The target was the quinol monooxygenase YgiN from Acidaminobacter, or possibly one domain of it.

Target sequence: MIKVVSKNQVPTENIEAFKALAAKMVEETVKEDGCIDYALFEDESNPNVLVFVETWESKAHLEAHFQAPHFKLYVPQMGELRTDKELSILKTV

Starting nanobody: DVQLQESGGGLVQAGGSLRLSCAASGSISSFVAMGWWRQAPGKEREFVARIQRTGTTTLADSVKGRFTISIDSAENTLALQMNRLKPEDTAVYYCFAALDRKYWGQGTQVTVSS

This is the structural model for those sequences.
Amino acid sequence: MIKVVSKNQVPTENIEAFKALAAKMVEETVKEDGCIDYALFEDESNPNVLVFVETWESKAHLEAHFQAPHFKLYVPQMGELRTDKELSILKTV
Amino acid sequence: DVQLQESGGGLVQAGGSLRLSCAASGSISSFVAMGWWRQAPGKEREFVARIQRTGTTTLADSVKGRFTISIDSAENTLALQMNRLKPEDTAVYYCFAALDRKYWGQGTQVTVSS
């Protein structure tokens, strides 16, 4: 099991557009074989921080996700809307 | 350990309807999501539908407008209403529940005759 946390700094004017792309990304990603959970969250105190929290069956499934058509379609567009991204790929302790 | 049991499969003519049910050994409100995958003979398994604890649903494009996924809280069951069935819907249907991993049922056969 692999956990992924992707924190995105999104300017106020881009929040609606970022959330719309993220919704499309979630819809396609939850159809992937190795996806246990995939969702977008907003920081409770800061609406400009949008966080993907993901659970994957294995690292190999996560790597396949990076090659998925919806990843290649939507992730670059979300990249244009954010100013920063912090990615953590986590294993169980 | 989570146990899932599918029921409601069978033989139906094209254009007909079936309702699949999935019973869970624990409260289904504890899962992050539940859903259905299917596998036709000689094919890879494919996603059918998913419902999140929040009620948000996702359906495969091939079943949108024909299938509805729901949770029956009173019965503690997941359901898949399948309408306007086609021969290409013929498969073994597997229920899943997502928590720390995906838990799977043993499957129920759906056969759609022309």

The site ran from a helix bearing E27, V30 and K31, through an acidic loop at E32 and D33, to a strand carrying I36 and D37. All structures and outcomes here were computed, and none came from an experiment. Numbering is sequential along each chain, not an antibody scheme. Mutated positions belong to the nanobody, and the residues they touch belong to the target. Each mutant was made from the baseline, the best design up to that point.

The first mutant combined V32Y, T58Q and L99G. V32 in CDR1 had rested against D37, T58 in CDR2 against E27, V30 and K31, and L99 in CDR3 had grazed I36. It ranked far lower, and no reliable binding pose emerged. Larger side chains at two contact positions may have fitted poorly, though glycine could also have loosened CDR3.

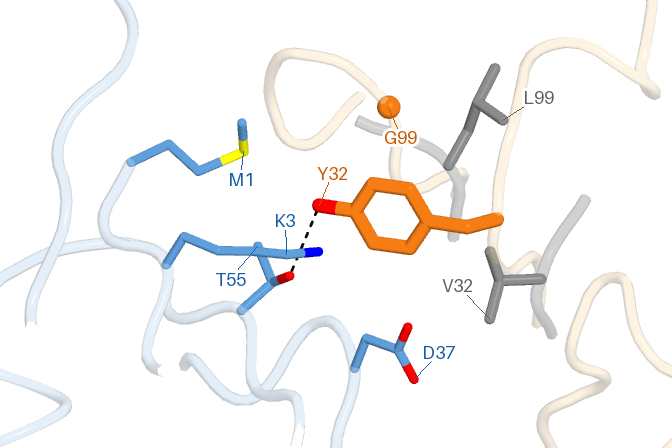
V32Y and L99G near target M1, K3, D37 and T55, with old side chains gray, new ones orange and target residues blue. These views use one predicted model apiece and draw its polar contacts as dashes; the text counts only contacts that most of the models share.

I28V, V32F and A33G all lay in CDR1, where only V32, of the three, had a steady partner in D37. Computed binding went down. F32 still lay against D37, and the nanobody's A98 settled on I36. Phenylalanine offers a carboxylate little, but its share of the loss was unclear.

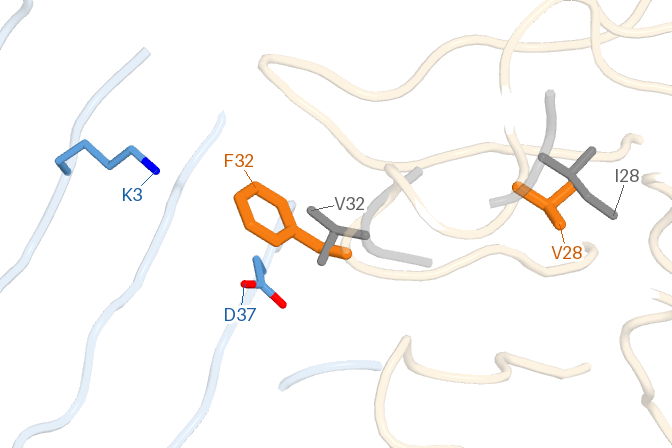
V32F and I28V with target K3 and D37.

L59P, L99Q and D100R replaced marginal contacts: L59 with K31, L99 with I36, and D100 with M1 and I36. The mutant was expected to be a much weaker binder and could not be placed confidently. Proline may have distorted the CDR2 backbone, or the charge reversal may have upset CDR3.

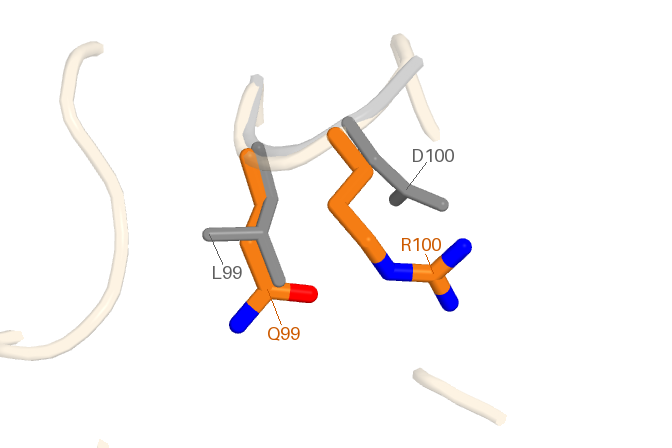
D100R and L99Q, overlaid on the baseline pose.

T54S, T56S and T58V altered CDR2 threonines, of which only T58 steadily touched the target, at E27, V30 and K31. This mutant ranked higher and became the baseline. V58 kept the same partners, and the serines had none. Exchanging a hydroxyl for a methyl plausibly suited V30 and the aliphatic stems of E27 and K31, although that mutation was not tested alone.

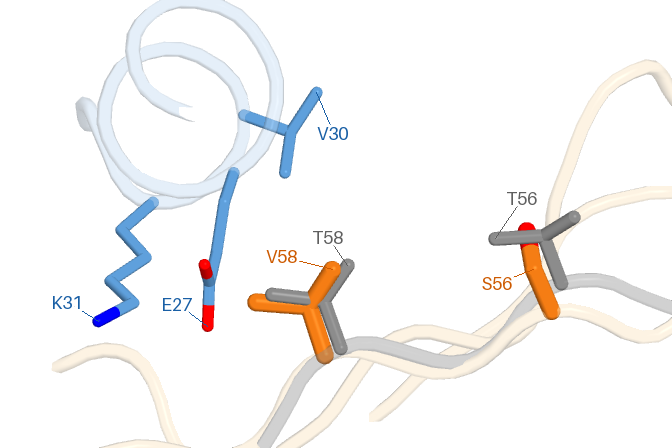
T58V and T56S with target E27, V30 and K31.

Next came R53Y, S56T and K102G. R53 and S56 had no steady contacts, while K102 in CDR3 hydrogen-bonded to the backbone of D33 and C35 and leaned on I36. Computed binding fell sharply, and the pose became uncertain. Glycine could not supply those side-chain bonds, which may have mattered in this combination.

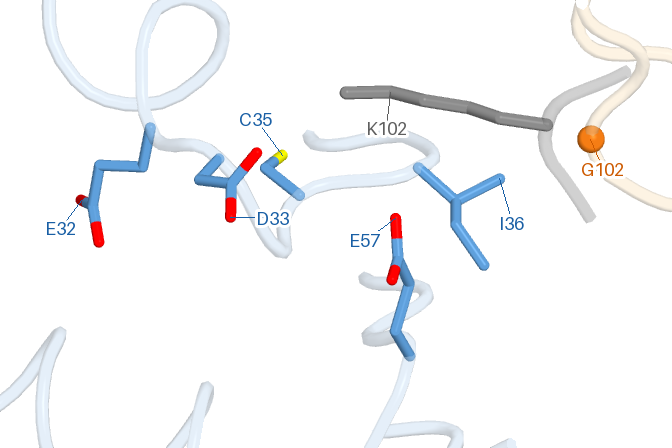
K102G, overlaid on the baseline pose, with target E32, D33, C35, I36 and E57.

V32S, D100H and R101L changed the valine on D37, an aspartate brushing M1, I36 and T55, and an arginine brushing I36. The set was computed to be unfavorable. S32 hydrogen-bonded to D37, the nanobody's A98 met I36, and H100 and L101 stayed peripheral. These contacts did not explain the drop, though removing a positive charge near an acidic site might.

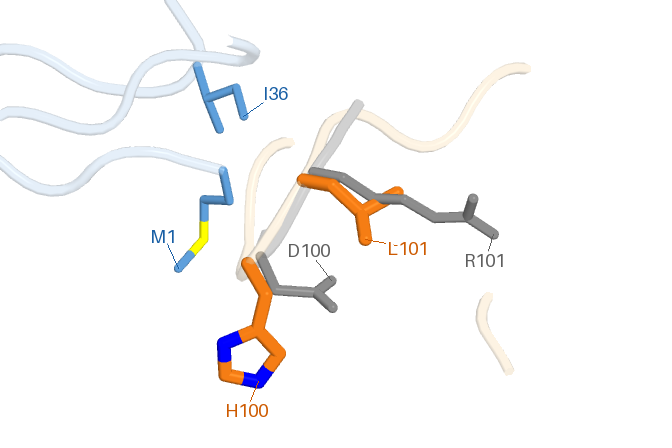
D100H and R101L with target M1 and I36.

V58S, L99V and D100P took away the valine on the target helix and two CDR3 residues that skimmed I36. The result ranked much lower, with no dependable pose. Serine would cover less of V30, and proline could have bent CDR3.

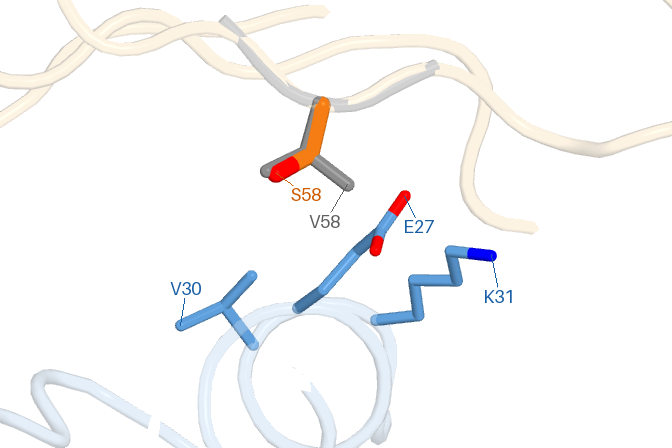
V58S, overlaid on the baseline pose, with target E27, V30 and K31.

R50K, V58F and L59T all fell in CDR2. R50 had lain on V30, hydrogen-bonded to the I36 backbone and formed a salt bridge with D37, while V58 sat on the helix and L59 grazed K31. A far weaker binder was expected, and its placement was unresolved. Lysine keeps the charge but lacks arginine's broad hydrogen-bonding group, and phenylalanine may have crowded the helix.

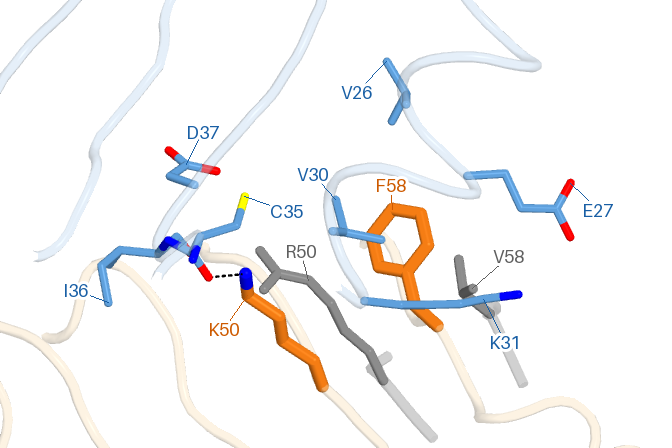
R50K and V58F with target V26, E27, V30, K31, C35, I36 and D37.

V32F, L99I and R101W replaced the valine on D37 and two light contacts with I36. Computed binding went down steeply. F32 stayed on D37 and I99 drifted off the target, while W101 spread over M1, I36 and E57, and the nanobody's A98 reached I36. The added packing apparently did not compensate, perhaps because another positive charge had gone.

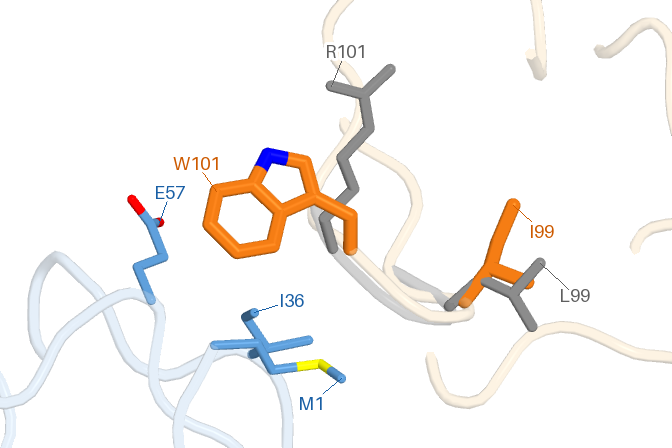
R101W and L99I with target M1, I36 and E57.

In L59R, A98P and D100G, the old residues were all at the fringe, L59 beside K31 and the other two beside I36. The combination was computed to be highly unfavorable and gave no trustworthy pose. Arginine may have been repelled by K31, while proline and glycine could have reshaped CDR3.

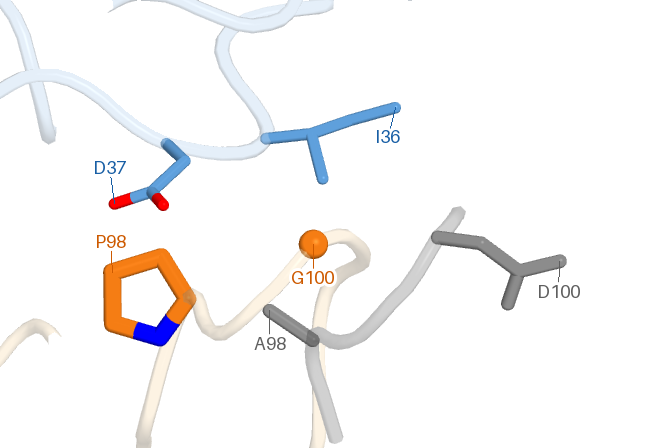
D100G and A98P with target I36 and D37.

V32R was then joined with S56T and K102G. V32 had touched D37, S56 nothing steadily, and K102 the D33, C35 and I36 stretch. The mutant was expected to be a stronger binder and became the baseline. R32 added a salt bridge to D37, and G102 only grazed I36. Elsewhere, the nanobody's F96 and A98 closed on I36, its R45 paired with target E57, and its K64 lost a salt bridge to target E27. S56T and K102G had ranked far lower alongside R53Y on the same baseline, so R32's charge pairing was the likeliest source of the gain.

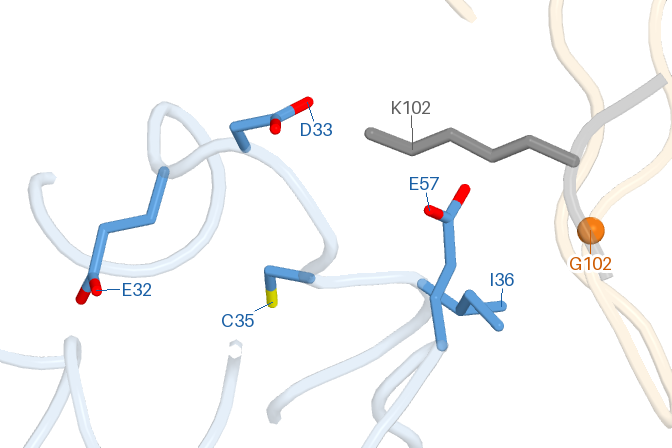
K102G with target E32, D33, C35, I36 and E57.

I28V, A33G and S54G trimmed CDR1 and CDR2 residues with no steady target contact. The mutant ranked far lower and lacked a credible pose. No lost side-chain contact accounted for this, which suggested an effect on loop shape.

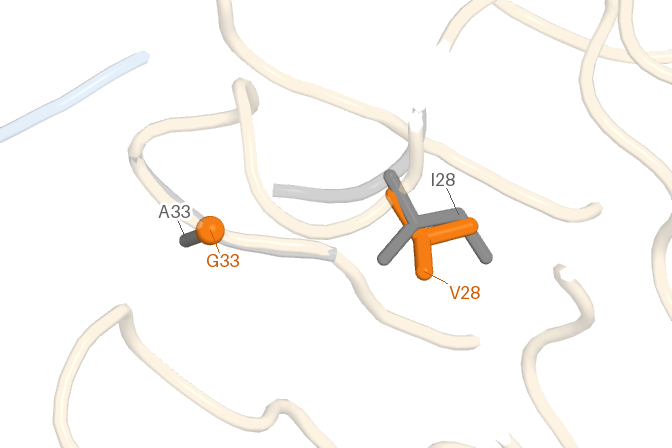
I28V and A33G, overlaid on the baseline pose.

A33G and S54G were also tried with R53Y, another position without a steady partner. Computed binding went up, and this became the baseline. None of the new residues held a contact, so the gain was probably indirect. The contrast with the preceding mutant pointed to keeping I28, adding Y53, or both.

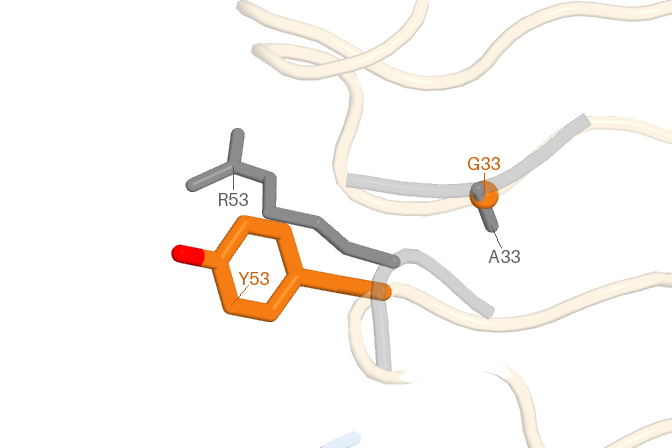
A33G and R53Y, with no target residue close enough to draw.

R32I, D100F and R101K changed the arginine paired with D37, an aspartate near M1 and K3, and an arginine near M1 and I36. This mutant was expected to be a much weaker binder. I32 still touched D37, and K101 remained marginal. New hydrogen bonds, from the F100 backbone to K3 and from the nanobody's Q52 to the Y38 backbone, apparently could not replace the salt bridge.

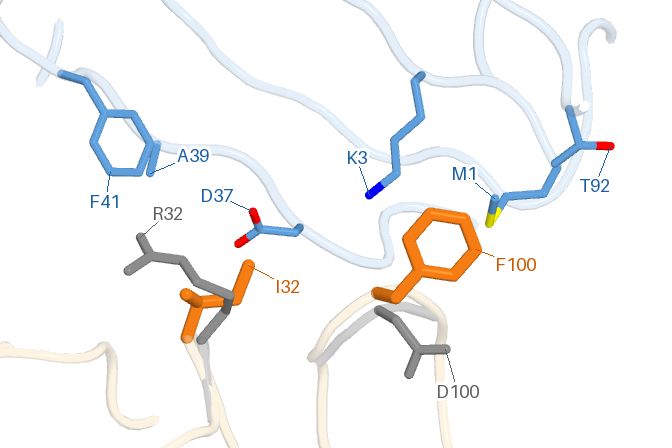
R32I and D100F with target M1, K3, D37, A39, F41 and T92.

R32L, Q52E and G102K replaced the D37 partner, a CDR2 glutamine skirting V26, V30 and Y38, and the glycine beside I36. Computed binding dropped heavily, leaving no clear pose. Removing a positive charge and adding a negative one near D37 probably outweighed anything the restored lysine offered.

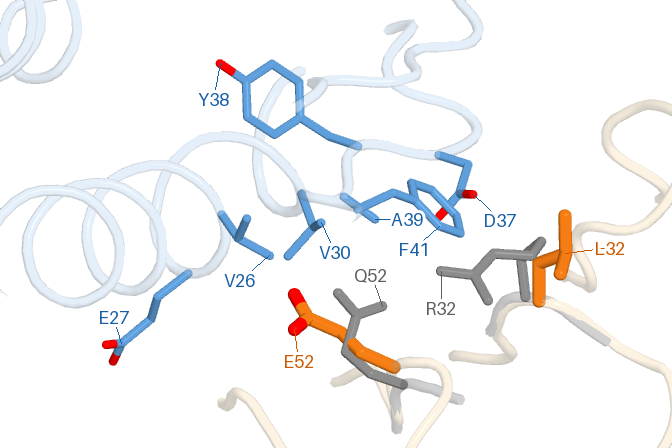
Q52E and R32L, overlaid on the baseline pose, with target V26, E27, V30, D37, Y38, A39 and F41.

R32N, V58T and G102L altered the contacts with D37, the helix and I36, respectively. They were computed to be strongly unfavorable, and the complex could not be modelled with confidence. Asparagine cannot form a salt bridge, and threonine returned a hydroxyl to the V30 patch, so either could have contributed.

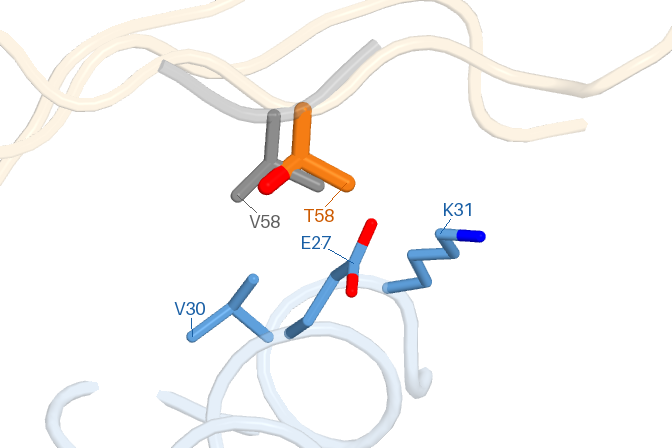
V58T with target E27, V30 and K31.

L59K, R101K and G102T changed light contacts, L59 with K31, R101 with M1 and I36, and G102 with I36. The mutant ranked much lower. K59 stayed near the like-charged K31, K101 brushed I36, and T102 hydrogen-bonded to E57. The nanobody's Q52 gained V30, but its R50 lost the D37 salt bridge and its F96 left I36, suggesting that changes at the edge had displaced the central contacts.

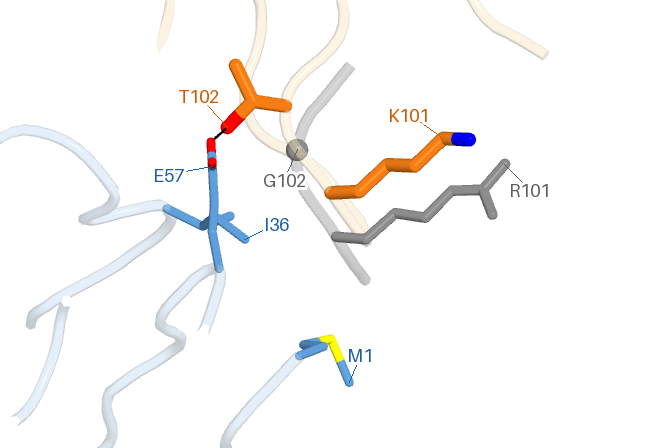
G102T and R101K with target M1, I36 and E57.

The best design was therefore the baseline reached with A33G, R53Y and S54G. Relative to the start it carried V32R, A33G, R53Y, T54G, T58V and K102G. It ranked far higher than the starting nanobody, and its predicted interface was confident.

Final sequence: DVQLQESGGGLVQAGGSLRLSCAASGSISSFRGMGWWRQAPGKEREFVARIQYGGTTVLADSVKGRFTISIDSAENTLALQMNRLKPEDTAVYYCFAALDRGYWGQGTQVTVSS

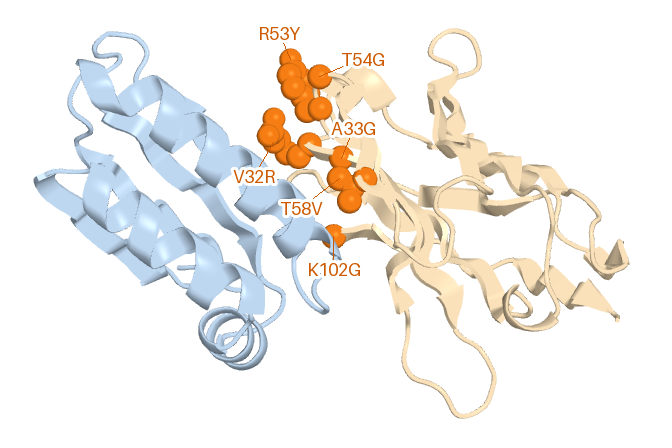
The final complex, with the target pale blue, the nanobody pale orange and the mutated side chains as orange spheres.

The predictions favored positive charge facing the target's acidic residues: nanobody R32 and R50 on D37, with R50 also bonding to the I36 backbone, and framework R45 on D33. They favored compact nonpolar V58 against the E27, V30 and K31 helix, with F96 and A98 covering I36. Framework W37 on D33 and F47 on K31 completed the packing, though the framework was never varied. Glycine at 102 was tolerated with R32, and larger residues there appeared only in mutants that ranked lower from then on.

The predictions argued against neutral residues at 32, polar or bulky ones at 58, lysine at 50, prolines in CDR2 or CDR3, and added positive charge at 59 beside target K31. Each of these was seen only in combination with other mutations. Extra peripheral contacts did not raise computed binding when the salt bridges to D37 were lost.